Target, a PemK-like, MazF-like toxin of a type II toxin-antitoxin system from Micrococcales: MTKMLRGEVWRATVSEAGPKLWVVVSHNARNRGFDSVLAVRVTTTNKNAQLPTAFEVPPNECIHGWIMCDTLTEIWEDDLVEQSAVGAVSSAVMKPLESHLLAALGY

Starting design, a 71-residue minibinder: SYEERLKVLEEAAKEAKSIDELITIALEYMAVLNRYLMKSADGGEAQKKVREYRQRFAEIFSKRVAELEAQ

The site on the target combines a hydrophobic patch (Leu38, Leu72, Leu102, Leu105, Tyr107) with a strand running through Thr73, Glu74 and Trp76, flanked by Val14 and the charged Arg30 and Asp79. The binder lays helix 2 across it, while helix 3 covers target Tyr107 and binder Arg5, in helix 1, pairs with target Glu74. The structures and binding outcomes described here are all computed, not measured. Each round mutates the reference, the best design so far.

## Round 1

In the L27I/R35F/R54Y variant, predicted recognition of the target is far poorer. No reliable pose emerges. In the reference, binder Leu27 rests on target Leu72 and Leu105, and binder Arg54 only grazes target Tyr107. Binder Arg35 hydrogen-bonds to the backbone of target Glu74 and forms a salt bridge with Asp79; a phenylalanine side chain can do neither.

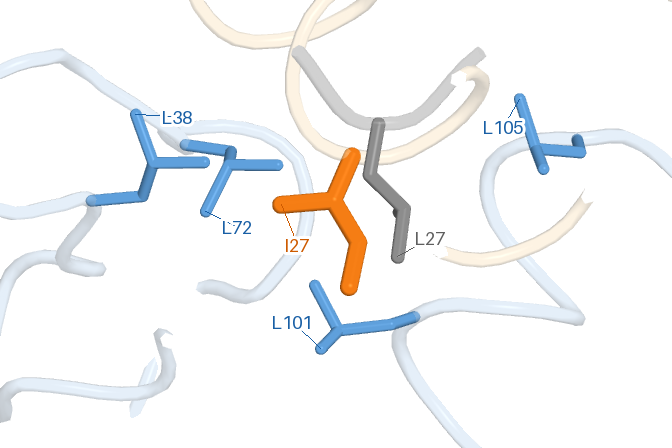
L27I near target Leu72 and Leu105, with the old side chain gray, the new one orange and target residues blue. The close-ups each come from a single predicted structure, whose polar contacts are dashed; the text follows the consensus of the predictions, so the two can differ.

## Round 2

When L27F/R35V/A58D is modeled, the complex is greatly destabilized. Its arrangement is left uncertain. Valine lacks the reach and charge of binder Arg35, and aspartate puts a charge where binder Ala58 lay against target Tyr107. Either could outweigh whatever Phe27 does.

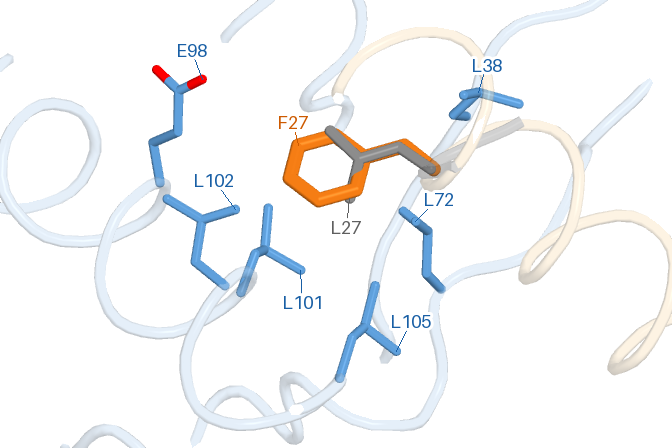
L27F among target Leu72, Leu101, Leu102 and Leu105.

## Round 3

Against the reference, the predicted binding of L27F/A31I/R35H/F57W is judged far worse. The model finds no dependable placement. Binder Ala31 normally fits against target Leu38, Leu72 and Thr73, where isoleucine may be too bulky. Arg35 is also replaced again, and binder Phe57, which lay on target Tyr107, is enlarged.

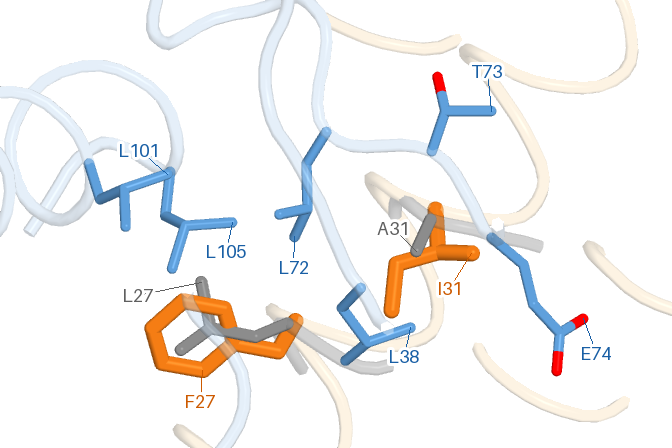
L27F and A31I beside target Leu38, Leu72, Thr73 and Leu105.

## Round 4

With M30H/R35H/G43K, the complex is expected to be much less stable. Binder His35 lies against target Glu74 and Trp76 but loses the arginine's salt bridge to Asp79, and binder Lys39 pairing with Asp79 apparently does not compensate. Binder His30 gives up the methionine's contacts with target Asp70, Leu72 and Ala104, keeps Leu105 and hydrogen-bonds to Tyr107. Binder Lys43 only brushes target Glu16.

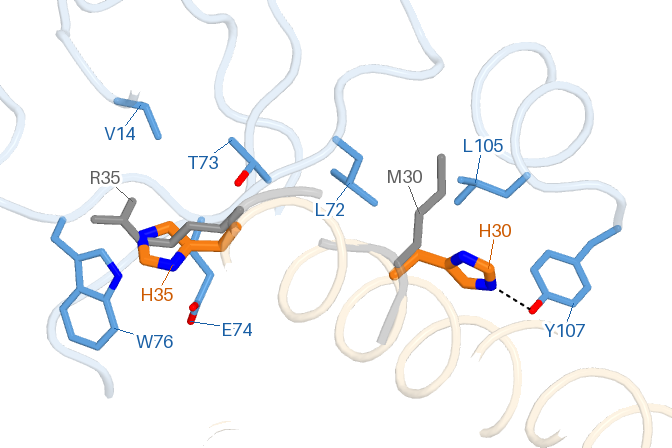
R35H and M30H with target Glu74, Trp76, Leu105 and Tyr107.

## Round 5

Predicted affinity following L27F/M30H/M38L/A58K turns out higher. Binder Phe27 keeps the leucine's contacts and extends to target Glu98, Leu101 and Leu102, suggesting that the ring fills the hydrophobic patch more fully. His30 again hydrogen-bonds to target Tyr107, and binder Lys58 lies along that tyrosine while bonding to the backbone of target Leu105. Binder Leu38 keeps target Val14, trading Trp22 and Thr73 for Ser15.

No mutation can be credited alone, but L27F and M30H previously appeared only alongside Arg35 replacements, which points to those as a source of the earlier losses. This variant becomes the reference.

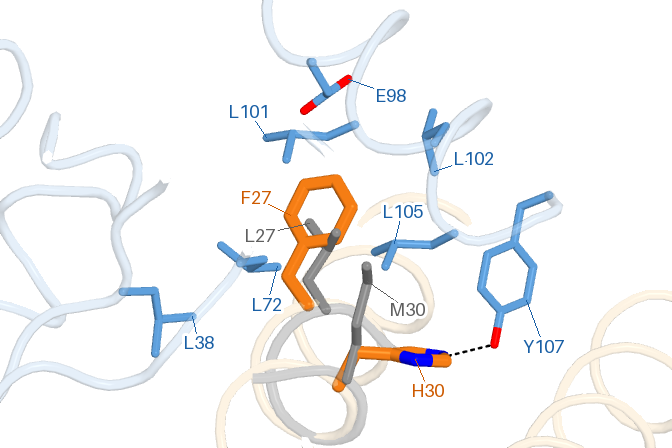
L27F and M30H with target Leu72, Leu101, Leu102, Leu105 and Tyr107.

## Round 6

The computed effect of I23Q/A31E/R35K/K39V on binding is strongly negative. No trustworthy pose remains. In the reference, binder Ala31 sits close enough to target Glu74 for their backbones to hydrogen-bond, so glutamate would bring both bulk and like charge. The other mutations alter the binder's contacts with target Leu102 (from Ile23), Asp79 (from Arg35) and Val14 (from Lys39).

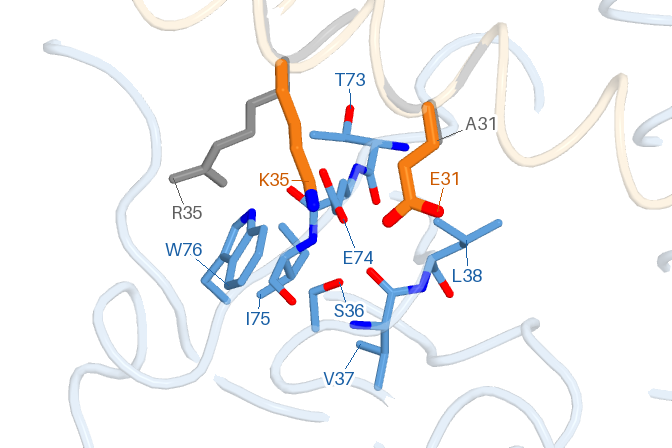
A31E and R35K, laid onto the reference pose, near target Leu38, Glu74 and Trp76.

## Round 7

In the R5K/A31L/R35F/F61L variant, modeled recognition is much poorer. The binder has no well-defined position. Leucine may crowd the target strand at binder position 31 while Phe35 removes polar bonding. The milder changes affect binder Arg5, paired with target Glu74, and binder Phe61, resting on target Tyr107.

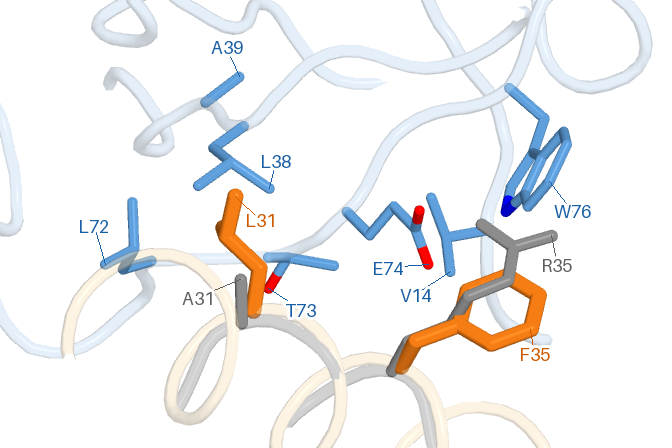
A31L and R35F, superposed on the reference pose, near target Leu72, Thr73 and Trp76.

## Round 8

Modeling R5Y/F27H/A31S/F57L leaves the complex severely destabilized. The pose is unresolved even though Arg35 is retained. Binder His27 offers a smaller, polar ring to the target's leucines, Tyr5 cannot form the salt bridge to target Glu74, and Ser31 adds a hydroxyl in tight quarters. Binder Phe57 was by now marginal to the interface.

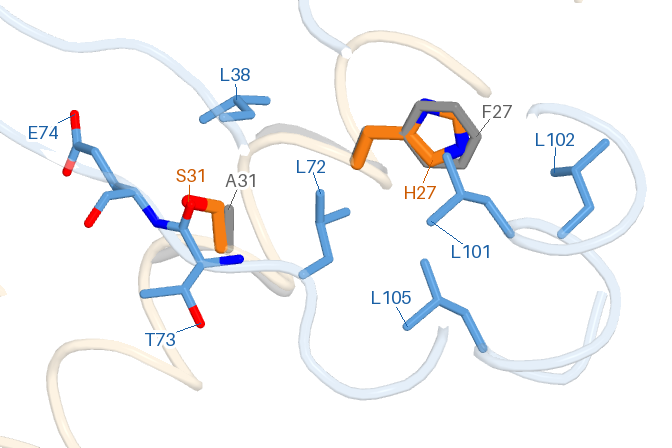
F27H and A31S, placed on the reference pose, with target Leu72, Thr73 and Leu105.

## Round 9

Compared with the reference, V32H/L38K/F57Y/K58M is predicted to bind worse. Binder His32 gains a hydrogen bond to target Glu74, Lys38 reaches target Trp22, and Tyr57 rests on target Tyr107. However, binder Arg5 loses its salt bridge to Glu74, and Met58 cannot make the lysine's bond to the target Leu105 backbone. These losses may outweigh the added contacts.

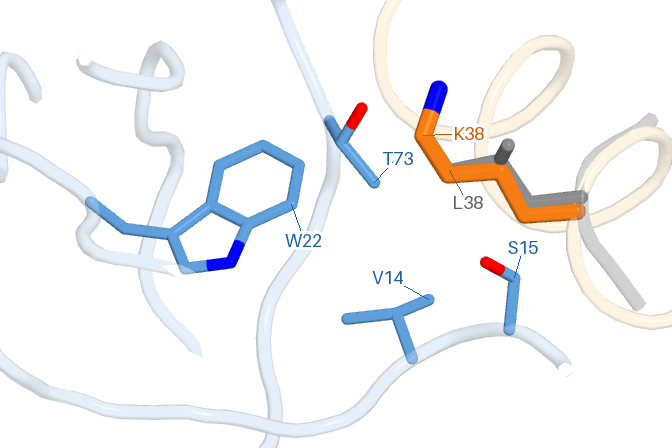
L38K beside target Val14, Ser15, Trp22 and Thr73.

## Round 10

Should the binder acquire R5L/A31N/V32L/F61Y, the complex is predicted to be far less stable. No convincing pose is found. Binder Leu5 forfeits the charge pairing with target Glu74, and Asn31 puts a larger, polar group against the strand. The contributions of Leu32, near target Glu74, and Tyr61, near target Tyr107, cannot be separated from these.

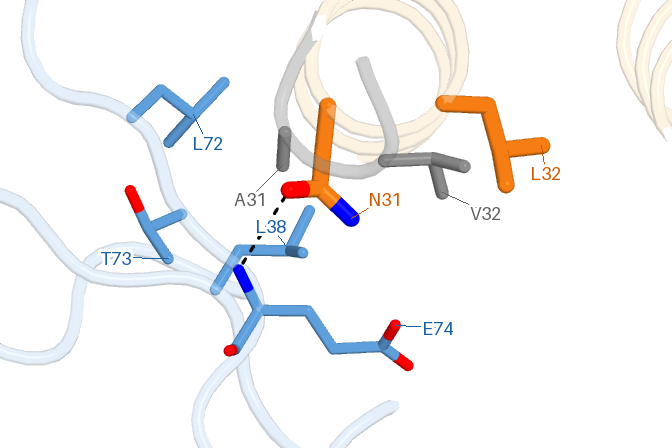
A31N and V32L near target Leu38, Leu72, Thr73 and Glu74.

## Round 11

After I23Y/E28V/R35V/F57W, computed affinity is much lower. The model cannot settle on an arrangement. The valines remove the side chains that link binder position 28 to target Arg30 and position 35 to target Asp79. Those salt bridges probably matter, although the larger rings at binder positions 23 and 57 could contribute.

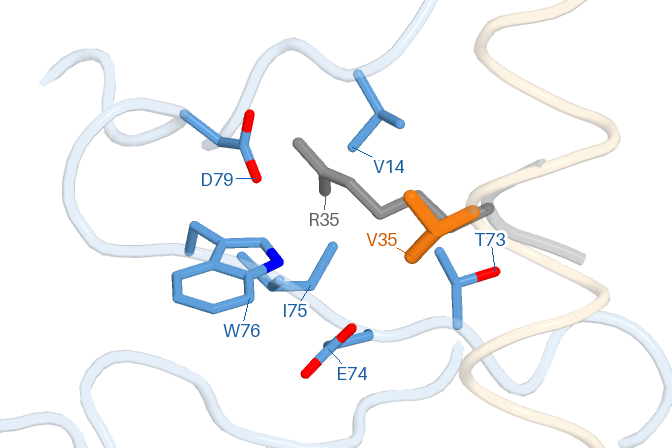
R35V, overlaid on the reference pose, near target Glu74, Trp76 and Asp79.

## Round 12

The predicted effect of T24Q/F57I/S62F on binding is positive. Neither binder Thr24 nor Ser62 had a steady contact. The longer Gln24 now lies against target His27 and hydrogen-bonds to Glu98, while binder Phe62 joins the cover over target Tyr107. Ile57, like the phenylalanine before it, only skims that tyrosine, and binder Ala26 loosens from it. The gain plausibly comes from extending the rim around an undisturbed center. This variant becomes the reference.

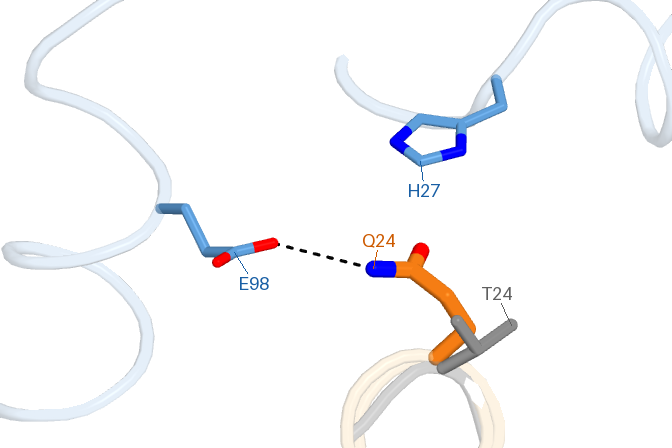
T24Q with target His27 and Glu98.

## Round 13

In the F27Y/V32D/R35K/K58I variant, recognition is predicted to be far poorer. The binder shifts, and its Tyr27 retains only target Leu72 and Leu101, perhaps because the hydroxyl suits the patch badly. Binder Lys35 pairs with target Glu74 instead of Asp79, while Arg5 loses Glu74. Binder Asp32 finds no steady partner, and Ile58 lacks the bond to the target Leu105 backbone.

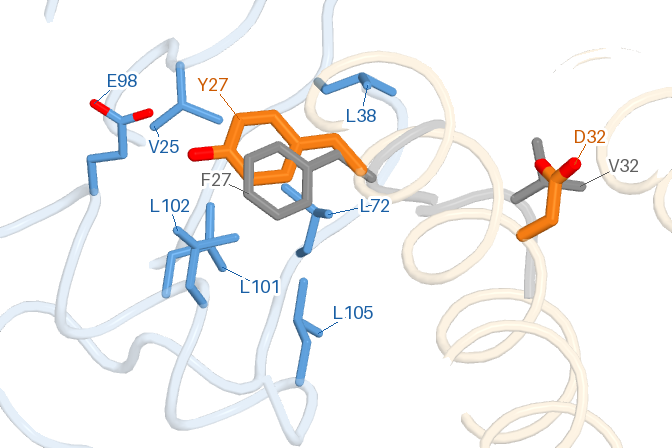
F27Y and V32D, with target Leu72, Leu101, Leu102 and Leu105 drawn.

## Round 14

When F27R/H30L/I57W/K58S is modeled, the complex is heavily destabilized. Binder Arg27 gains a salt bridge to target Glu98 but loses Leu102 and brings charge into the leucine patch, while binder Gln24 loses its contacts. Leu30 gives up the hydrogen bond to target Tyr107, and neither Trp57 nor Ser58 holds a contact. The binder's grip on the target's C-terminal end appears weakened.

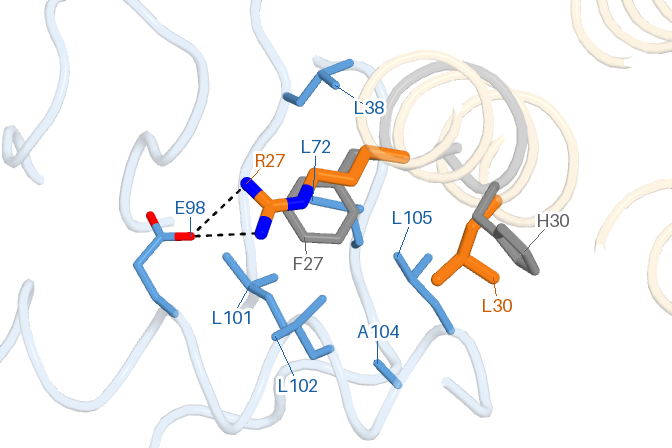
F27R and H30L among target Leu72, Glu98, Leu101 and Leu105.

## Round 15

Set against the reference, A12Q/I23R/F61Y is judged about equivalent in predicted binding. Binder position 12 stays away from the target, Arg23 touches target Leu102 as isoleucine did, and Tyr61 preserves the aromatic contact with target Tyr107. These peripheral positions seem to tolerate changes that maintain packing. The mutations are not carried forward.

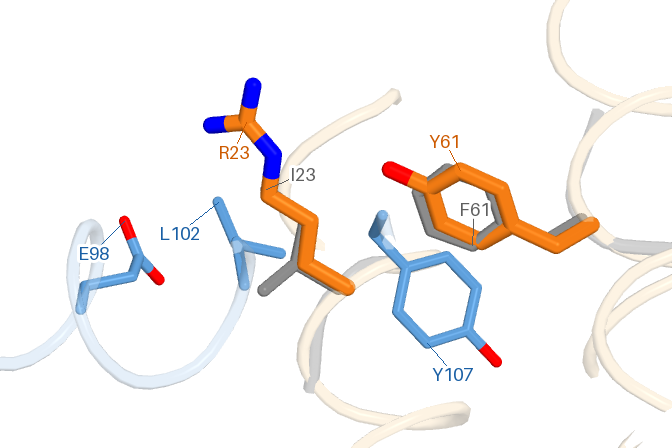
I23R and F61Y with target Glu98, Leu102 and Tyr107.

## Round 16

With R5D/E28Y/A31Y/F61L, the complex is expected to be far less stable. No reliable pose results. Binder Asp5 turns attraction to target Glu74 into likely repulsion, Tyr28 cannot form the salt bridge to target Arg30, and Tyr31 probably does not fit the alanine's space. Leu61 also removes a ring from beside target Tyr107.

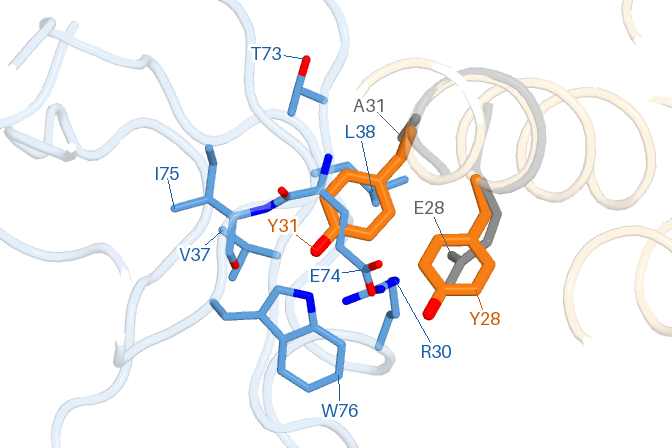
A31Y and E28Y, laid onto the reference pose, near target Arg30, Leu38 and Glu74.

## Round 17

Following Q24M/A26K/F61N, modeled affinity is much lower. Binder Met24 keeps target His27 but loses the hydrogen bond to Glu98. Binder Lys26 and Asn61 both touch target Tyr107, yet His30 no longer packs against it, and Asn34 loses its bond to the target Asp70 backbone. Polar replacements may disturb the fit around the tyrosine, though the contacts only partly explain so large a drop.

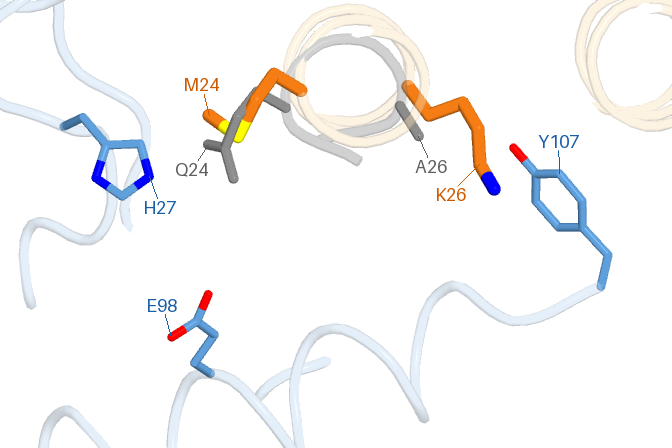
Q24M and A26K with target His27, Glu98 and Tyr107.

## Round 18

The computed effect of R35K/F61L/F62W is strongly negative. Binder Lys35 keeps the positive charge but only grazes target Glu74 and Trp76, losing the arginine's backbone bond and its salt bridge to Asp79. Binder Ala31 also loses its backbone bond to Glu74. Charge alone thus seems insufficient, although helix 3 changes too: Leu61 still contacts target Tyr107, but Trp62 hardly does.

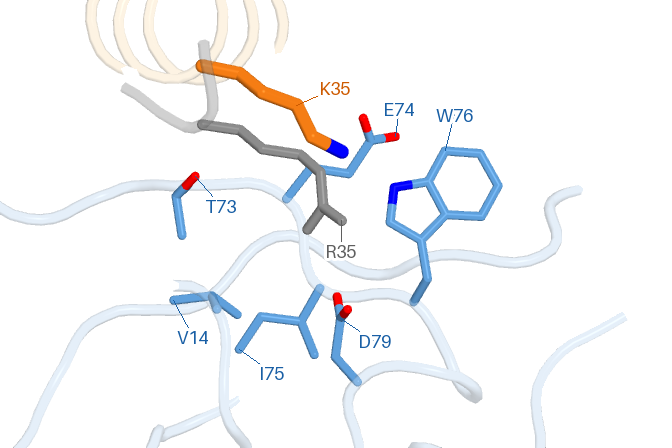
R35K near target Val14, Glu74, Trp76 and Asp79.

## Round 19

In the R5E/R35E/F61R variant, predicted recognition is far poorer. The binder's placement is again uncertain. Its two reversed charges would face target Glu74 and Asp79, where repulsion is likely, and Arg61 replaces an aromatic partner of target Tyr107.

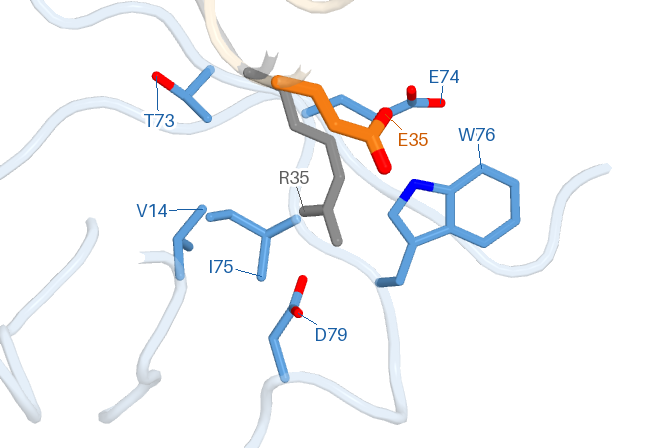
R35E, superposed on the reference pose, near target Glu74, Trp76 and Asp79.

## The resulting design

The best design is that of round 12, carrying T24Q/L27F/M30H/M38L/F57I/A58K/S62F. It is predicted to bind far better than the starting design, and its interface is modeled with confidence.

Final sequence: SYEERLKVLEEAAKEAKSIDELIQIAFEYHAVLNRYLLKSADGGEAQKKVREYRQRIKEIFFKRVAELEAQ

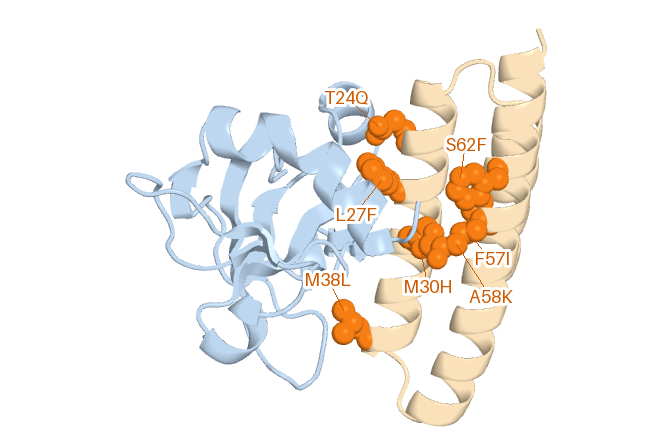
The whole final complex, with the target pale blue, the binder pale orange and side chains that differ from the start as orange spheres.

The predictions favor a helix held close to the target's Thr73–Glu74 strand, with alanine at binder position 31 and arginine at 35 reaching target Asp79. Every variant replacing either fares far worse, though always with other mutations present. Along the same helix, they favor phenylalanine at 27 for the leucine patch, Asn34 bonding to the target backbone, and Leu38 and Lys39 against target Val14. Binder Arg5 and Glu28 complement target Glu74 and Arg30.

At the rim, the favored binder has Gln24 bonding to target Glu98, His30 bonding to target Tyr107, and Lys58 bonding to the target Leu105 backbone, with aromatic rings at 61 and 62 covering the tyrosine. Binder positions 12 and 23 appear more permissive. The predictions argue against bulk at 31, polar or charged groups at 27, any substitute tried for Arg35, even lysine, and acidic residues facing target Glu74 or Asp79 from positions 5 and 35.